Designing a minibinder for an ASCH domain-containing protein

A phenylalanine sits in a loop of our target with an arginine on one side and a lysine on the other, an aromatic ring flanked by positive charge. The target is an ASCH domain-containing protein from a viral metagenome, and the site consists mostly of loops.

The target sequence: MLIISFAWTTAALLAVDDGLDVKTCTRRSWNDDYARMFKAGTQVQGWDRSPRFKGQQVAVISLVQDAYLERTSWMPDKDYKAEGLLWMEKQGIMIRGQHPREFWEQWKAKDEIVYVVRFQVLKRLAPVGVYLPGERVI

The starting binder, 66 residues long: MKFSDLSKEQKKELIKEMKKAYKEDPKLFQEDIKNGIYAVASVDLPPEDDVTFDSKEDYKKALGLK

In silico complex, binder last:
């Protein structure tokens, strides 16, 4: 049973805009052995924080393709929306006190190699209000 | 993000929280070790990024084992 914790983007994960999922991808600096477990069609538990640190399961997601490597300098512009950052910007939600666009640009400038996970949300198990941006995740 | 890329202070804080969590409930960490899963949630990293360890030995060391 695989788990992904969403921390500050939990609100975007749970949000729906015009009947569509807001957040449909995430990026992780995983090693290869761990990343290989994340295959297309796999159902993964979405958590606001790891259960090891007293988190709650907030969603079930389904991977639409195998996790794959990408440089952050090559992130497509449309992934600003798919990562949930556009929605957070429109809500006035900051990421650790930083505007989502500034966070995105710094992320691109780091130019690190990460695994991209693309998914759809199958179930939402919690309301958005409990997972306010800026709350500390361990 | 890899554990080796964390700052000295981030490493210290993560190890502290991992040891505390292990002492309170070791079961999920023991399942991680059994299943070859060496990733935990971050303490002060960009959102959504897990901290991954390069080896079982590094993971166990962070938990205060061996």
């Amino acid at each position: 049973m695989l788990i992904i914790s969403f921390a500050w983007t939990t609100a975007a994960l749970l949000a729906v805009d015009d009947g569509l999922d807001v957040k449909t991808c995430t990026r992780r600096s995983w090693n290869d052995d761990y990343a290989r477990m994340f295959k297309a069609g796999t159902q993964v538990q979405g958590w606001d924080r790891s259960p090891r640190f007293k988190g709650q399961q907030v969603a079930v997601i389904s991977l639409v393709q195998d996790a794959y490597l990408e440089r952050t300098s090559w992130m497509p512009d449309k992934d600003y929306k798919a990562e949930g950052l556009l929605w957070m910007e429109k809500q006035g939600i900051m990421i650790r006190g930083q505007h989502p666009r500034e966070f995105w640009e710094q992320w691109k400038a780091k130019d690190e190699i990460v695994y991209v996970v693309r998914f759809q949300v199958l179930k939402r198990l919690a309301p958005v209000g409990v997972y306010l941006p800026g709350e500390r995740v361990i | 993000m890899k554990f080796s890329d964390l700052s000295k202070e981030q490493k210290k804080e993560l190890i502290k929280e991992m040891k505390k969590a292990y002492k309170e409930d070791p079961k999920l960490f023991q399942e991680d070790i059994k299943n070859g899963i060496y990733a935990v949630a971050s303490v002060d990293l960009p959102p959504e990024d897990d901290v991954t360890f390069d080896s079982k030995e590094d993971y166990k060391k962070a938990l205060g084992l061996k």

Every structure and every verdict on binding here comes from computation, not measurement.

That phenylalanine is the target's F53, between R52 and K54. The binder's first two helices and first strand gather around this loop, while the binder's residues 44 to 50 run past the target's W8, R28, W30 and F103. Each round mutates the best design so far, the template, and is judged against it.

Q: If we make F29->Y and I37->A, do we lose predicted affinity?

A: Yes, predicted affinity falls, and the template stays. The binder's F29, in helix 2, lies against the target's R52 and F53, and its loop residue I37 against the target's Y34. A new hydroxyl or a shortened side chain could disturb these contacts, but the variant has no reliable pose to tell us which.

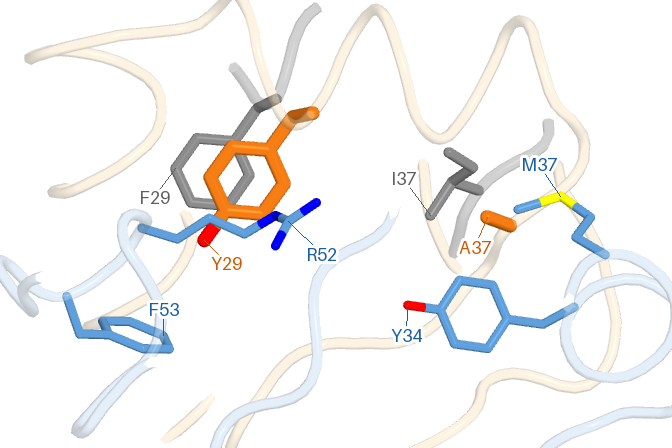
F29->Y and I37->A near the target's Y34, R52 and F53, with old side chains gray, new ones orange and target residues blue. These views use one predicted model apiece and draw its polar contacts as dashes; the text goes by what most predictions agree on, which may be fewer bonds.

Q: Would the variant with E24->K and L45->E be predicted to bind more weakly than the template, or more strongly?

A: Much more weakly, by prediction, so we discard it. The binder's E24, in helix 1, forms a salt bridge with the target's K54, which a lysine would be expected to repel. The binder's loop residue L45 only grazes the target's W8 and R96. The variant cannot be placed with confidence, so repulsion remains a guess.

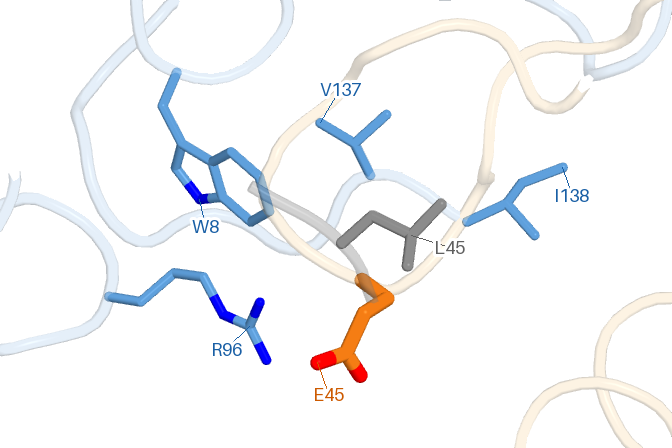
L45->E, laid onto the earlier pose, near the target's W8 and R96.

Q: Would one anticipate poorer predicted binding with D44->L and D50->T?

A: Yes, weaker binding is predicted, and neither is kept. The binder's loop position 44 bonds to the target's R96 through its backbone, and leucine preserves that. In the binder's strand 2, T50 retains the hydrogen bond to the target's W30 and rests against it, but loses the salt bridge to R28. The missing charge is a plausible cause, though the binder's F29 and P47 also shed contacts.

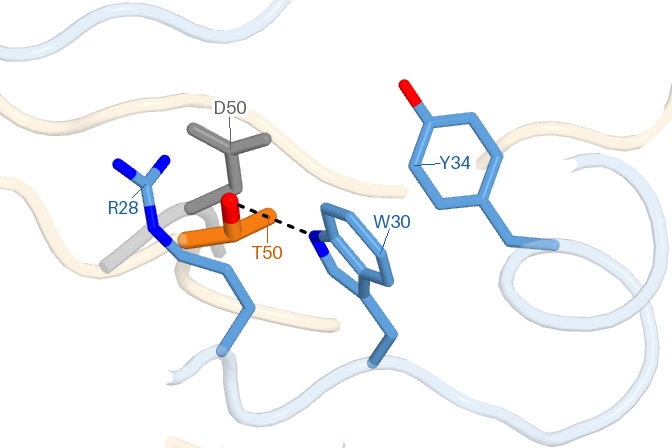
D50->T beside the target's R28, W30 and Y34.

Q: Is E17->M favourable or unfavourable for predicted binding?

A: Neither; it looks neutral in the prediction. In the binder's helix 1, E17 hardly reaches the target's F53, whereas methionine settles against the ring. The binder's V43 also gains contact with F53, and its D49 with the target's R28. More contact need not mean a better design, and the template is unchanged.

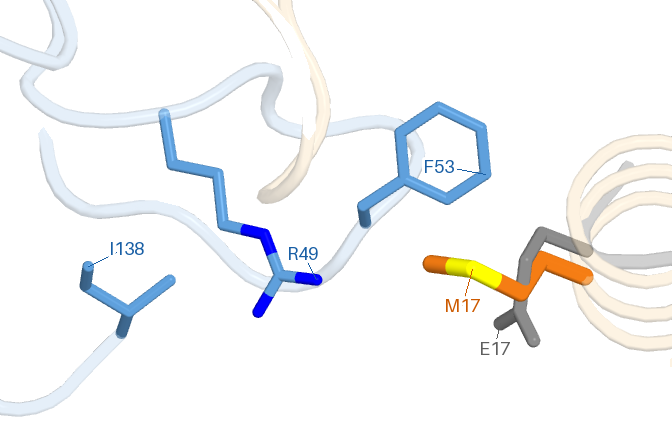
E17->M near the target's R49 and F53.

Q: Does the binder do better with E24->Y and V43->L?

A: No, it is predicted to bind worse, and we move on without them. Tyrosine cannot reproduce the charge pairing of the binder's E24 with the target's K54. The binder's loop residue V43 merely brushes the target's R136. With no dependable model of the variant, we cannot apportion the loss.

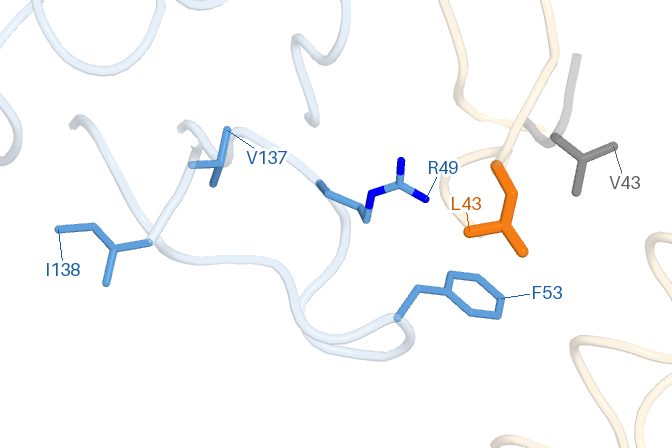
V43->L near the target's R49, F53, V137 and I138.

Q: Is A39->I a neutral change as far as predicted binding goes?

A: No, it is predicted to be beneficial, and it enters the template. Alanine in the binder's strand 1 makes no consistent contact, while isoleucine reaches the target's W30 and Y34. This mutation comes alone, so it earns the credit. The likely reason is that a larger, branched hydrocarbon suits this aromatic surface.

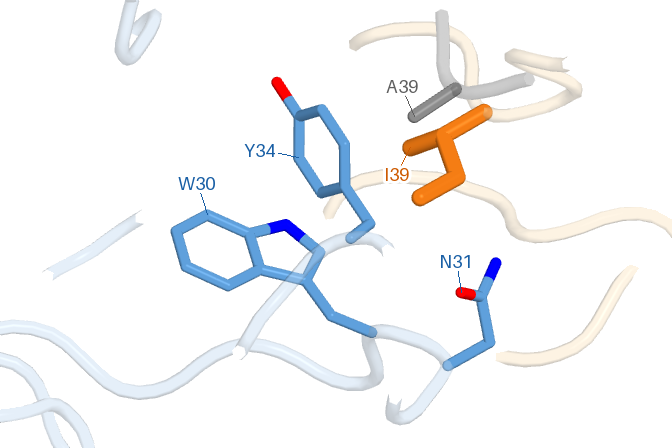
A39->I beside the target's W30, N31 and Y34.

Q: If we make M18->A and E24->Y, do we lose predicted affinity?

A: Yes, predicted affinity falls sharply, and the template stands. Both lie in the binder's helix 1, where M18 now only skims the target's F53 and E24 pairs with K54. No trustworthy pose emerges. The salt bridge is again a suspect, but trimming methionine might also loosen the binder's own fold.

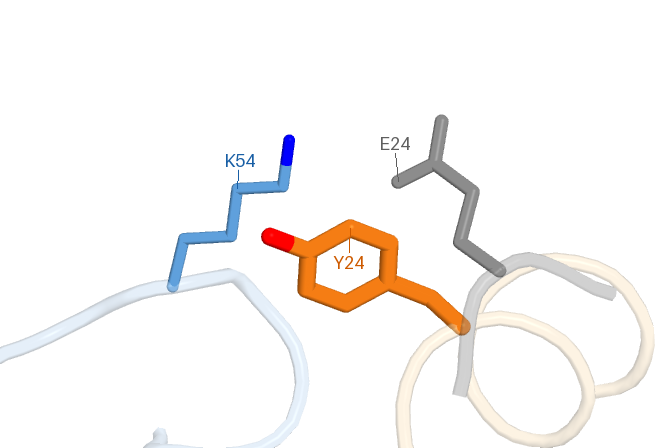
E24->Y beside the target's K54.

Q: Would the variant with A41->E and E48->D be predicted to bind more weakly than the template, or more strongly?

A: More strongly, by prediction, and it becomes the template. In the binder's strand 1, A41 scarcely meets the target; glutamate lies against the target's S5 and S50, hydrogen bonds to S50 and forms a salt bridge with R52. The binder's loop residue E48 has only glancing contact with the target's R27 and R28 in the outgoing template. The shorter aspartate nestles against the target's F6, W8 and T9, bonding to the backbone of A7, W8 and T9 and to the T9 side chain, while its own backbone bonds to R28. A row of backbone NH groups is a classic seat for a carboxylate, though either mutation could be driving the gain.

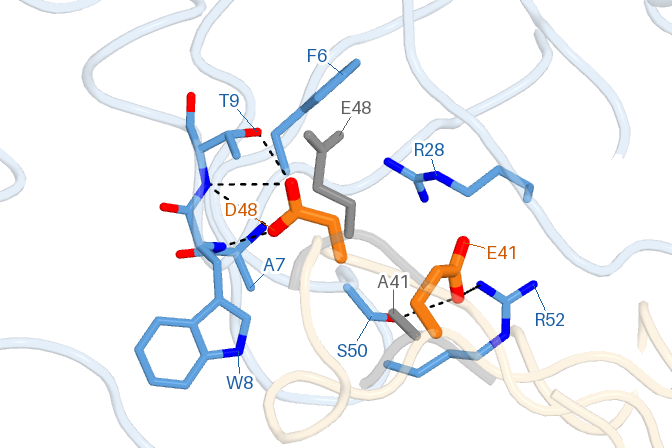
E48->D and A41->E among the target's F6, A7, W8, T9, R28, S50 and R52.

Q: Would one anticipate poorer predicted binding with E41->A and D48->G?

A: Yes, weaker binding is predicted, so both acids stay. The binder's A41 still touches the target's S50 but has no hydrogen bond or salt bridge. G48 gives up the network around the target's A7 to T9, and the neighbouring D49 lets go of the target's S29. This supports the pair of carboxylates without separating them.

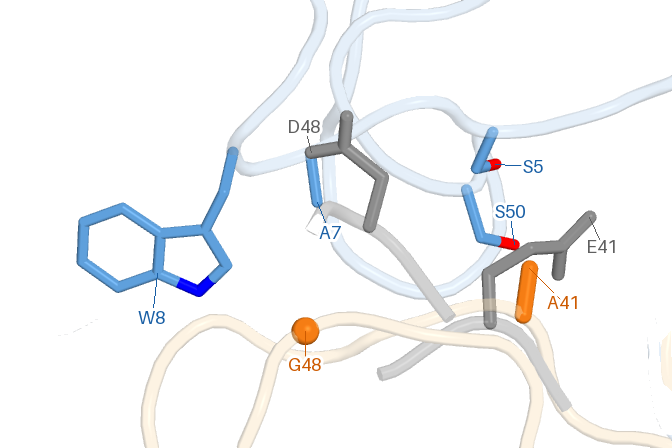
D48->G and E41->A near the target's S5, A7, W8 and S50, with the old binder laid onto the new pose.

Q: Are M18->A and D32->E, taken together, favourable or unfavourable?

A: Strongly unfavourable, by prediction, and we drop them. The binder's D32, in helix 2, forms a salt bridge with the target's R52. Glutamate keeps the charge but adds a carbon, which may spoil the geometry. The pose is uncertain, however, and the loss of the binder's M18, at the fringe of the target's F53, could equally be responsible.

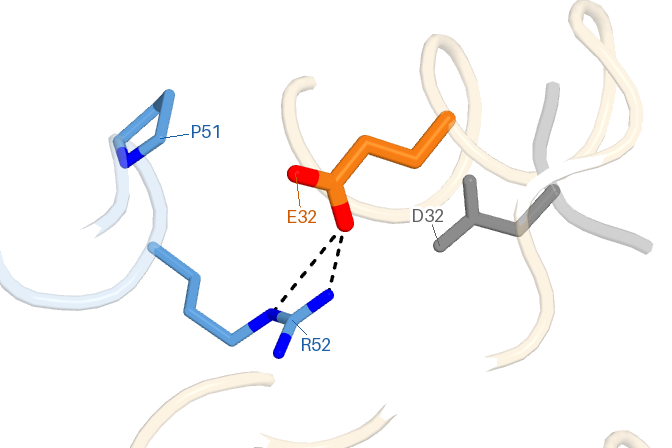
D32->E beside the target's P51 and R52.

Q: Does the binder do better with E24->Q and F29->Q?

A: No, it is predicted to bind far worse, and the template holds. The binder's E24 is only loosely in touch with the target's K54 at this stage, while F29 lies against R52. An aromatic face suits an arginine's flat, charged end, so losing the ring may be costly, but there is no credible pose to check.

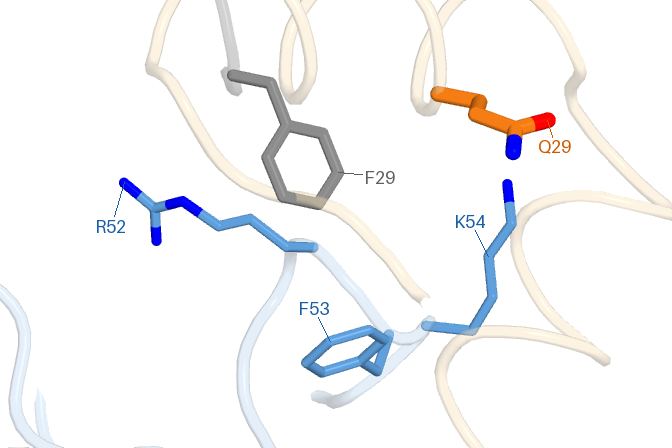
F29->Q, laid onto the earlier pose, near the target's R52, F53 and K54.

Q: Is the combination of P46->R and Y59->L neutral for predicted binding?

A: No, it is predicted to be very detrimental, and we reject it. The binder's loop residue P46 fits against the target's I95, R96 and F103. Arginine keeps only F103 of these, gaining a hydrogen bond to the target's S29 and a salt bridge to E112 but approaching the like-charged K110. In the binder's helix 3, L59 loses the tyrosine's faint contact with the target's R52. Perhaps new polar bonds cannot replace a compact, rigid proline.

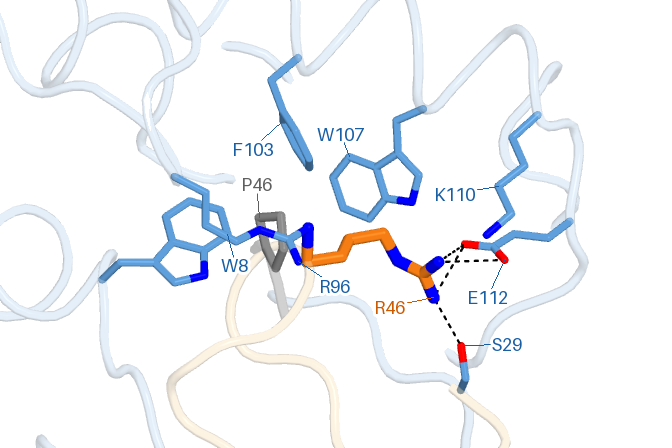
P46->R among the target's S29, R96, F103, K110 and E112.

Q: If we make L14->Q and I15->V, do we lose predicted affinity?

A: No, we are predicted to gain it, and both join the template. Neither position, in the binder's helix 1, holds a steady contact with the target before or after. Elsewhere, the binder's E41 gains a hydrogen bond to the target's S5, touches R49, and shifts its bond from the side chain of S50 to the backbone. The binder's I39 loses the target's W30, and M1 loses S29. The binder may be settling differently, but the contacts do not clearly explain the gain.

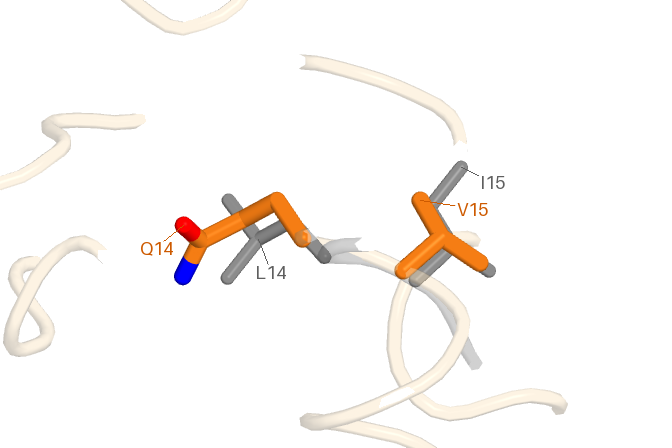
L14->Q and I15->V, with no target residue close enough to draw.

Q: Would the variant with I39->T and L45->F be predicted to bind more weakly than the template, or more strongly?

A: Far more weakly, by prediction, so it is set aside. The binder's I39 rests on the target's Y34, while threonine only brushes W30 and N31. The binder's position 45 goes from slight contact with the target's W8 to a backbone hydrogen bond. Lost nonpolar contact at 39 is a reasonable suspect, though not an isolated one.

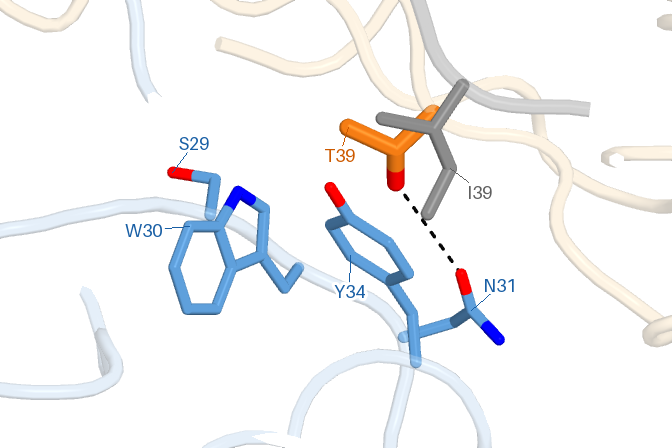
I39->T near the target's S29, W30, N31 and Y34.

Q: Would one anticipate poorer predicted binding with D32->E and P47->D?

A: Yes, much weaker binding is predicted, and neither is adopted. The binder's loop residue P47 sits against the target's F103 and W107, rings that should suit proline better than a carboxylate. The binder's salt bridge from position 32 to the target's R52 is also at stake. The variant has no well-defined pose to distinguish these causes.

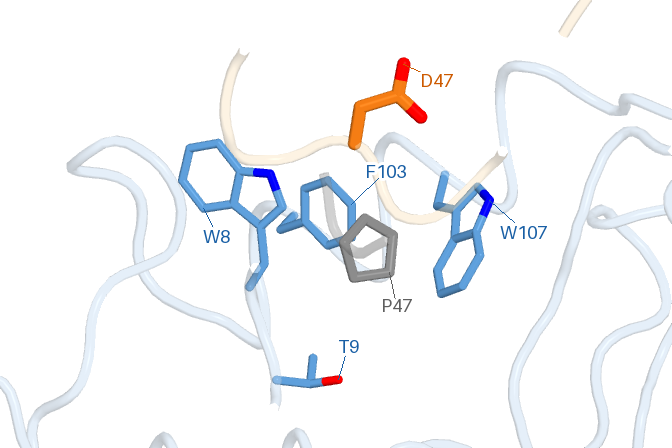
P47->D, laid onto the earlier pose, near the target's W8, T9, F103 and W107.

Q: Is F29->E favourable or unfavourable for predicted binding?

A: Strongly unfavourable in the prediction, so phenylalanine stays. The binder's F29 lies against the target's R52, and an acid might seem a natural partner, yet no convincing pose results. This time the position is tested alone. Together with the tyrosine and glutamine variants, it suggests a need for a wholly nonpolar ring, whether for the interface or for the binder's fold.

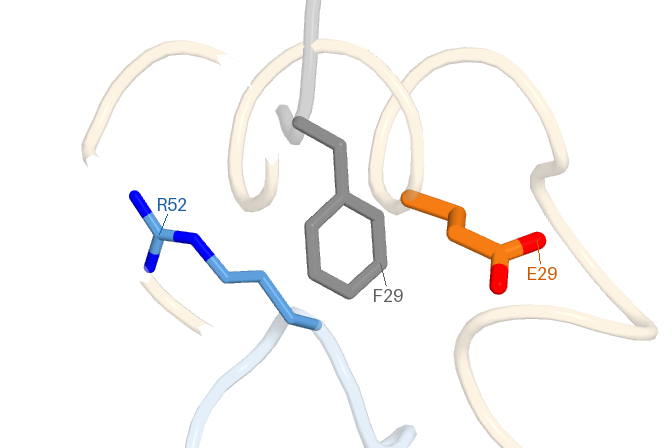
F29->E, laid onto the earlier pose, beside the target's R52.

Q: Does the binder do better with D50->Q?

A: No, it is predicted to bind much worse, and aspartate remains. The binder's Q50 keeps the hydrogen bond to the target's W30 but loses the salt bridge to R28, just as threonine does. The binder's P46 and P47 also slip from the target's I95 and W107, respectively. We can infer that the hydrogen bond alone is not enough.

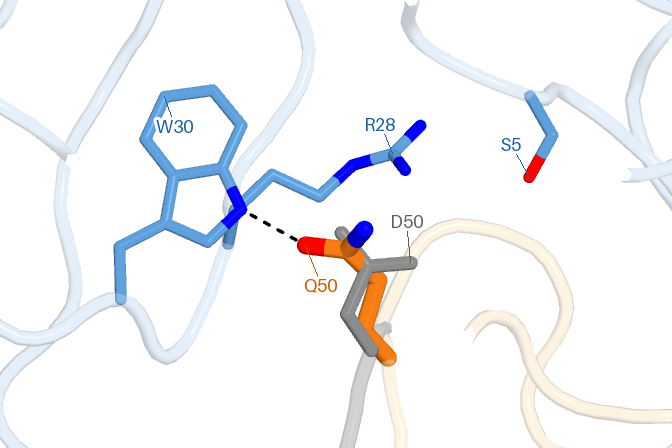
D50->Q beside the target's S5, R28 and W30.

Q: Is the combination of M18->L and I39->T neutral for predicted binding?

A: No, it is predicted to be very detrimental, and we keep the template. Methionine and leucine at the binder's position 18 both just graze the target's F53. The binder's T39 here retains the target's Y34 and adds a hydrogen bond to N31, so the contacts do not account for the drop. Still, both variants carrying T39 fare badly.

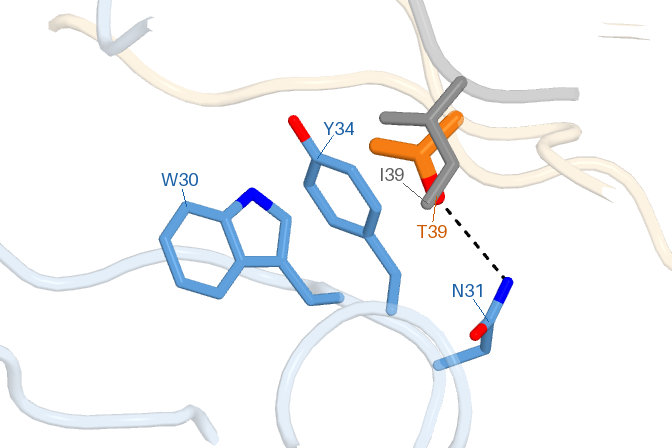
I39->T near the target's W30, N31 and Y34.

Q: If we make I37->V and D50->M, do we lose predicted affinity?

A: Yes, predicted affinity falls steeply, and neither is carried forward. Valine shortens the binder side chain that meets the target's Y34, and methionine cannot form the binder's salt bridge to the target's R28. The pose is unresolved, but the result agrees with the other uncharged replacements of D50.

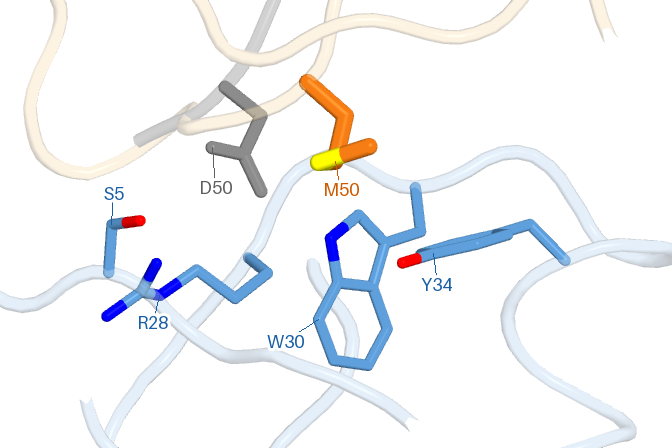
D50->M near the target's S5, R28, W30 and Y34.

The best design overall is the template left by round 13, carrying L14->Q, I15->V, A39->I, A41->E and E48->D. It has a confidently modelled interface and is predicted to bind far better than the starting design.

Its sequence: MKFSDLSKEQKKEQVKEMKKAYKEDPKLFQEDIKNGIYIVESVDLPPDDDVTFDSKEDYKKALGLK

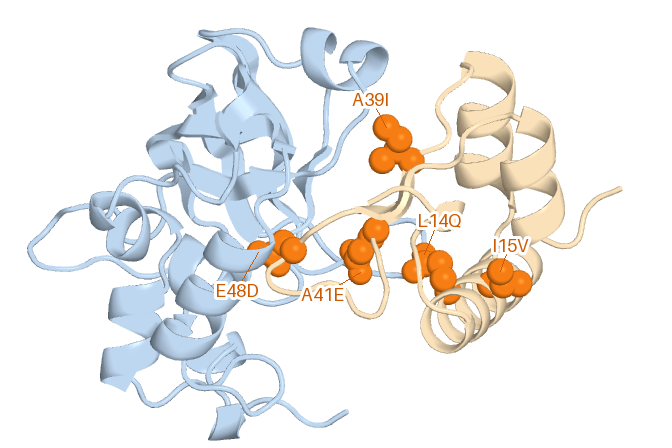
The whole final complex, with the target pale blue, the binder pale orange and side chains that differ from the start as orange spheres.

What does this target want? The predictions favour well-placed acids on the binder: D50 against the target's R28 and W30, D48 at the backbone of A7 to T9, and E41 by S5, S50 and, in the final model, R49. The binder's E24, D32 and D44 add salt bridges to the target's K54, R52 and R96, and its D49 bonds to S29, though none of these is tested alone.

Between the charges, the predictions favour nonpolar side chains. The binder's F29 and L28 meet the target's R52, A21 and V40 meet F53, I37 and I39 cover Y34, and P46 and P47 fit the patch around F103 and W107. Single mutations give the firmest support to F29, I39 and D50.

The predictions argue against removing the charge at 50 or putting polar groups at 29 and, less certainly, against threonine at 39, charged replacements for the two prolines, and altering E24 or D32. They also caution against judging by contacts alone: added contact with the target's F53 brings no computed gain, while two mutations away from the interface do.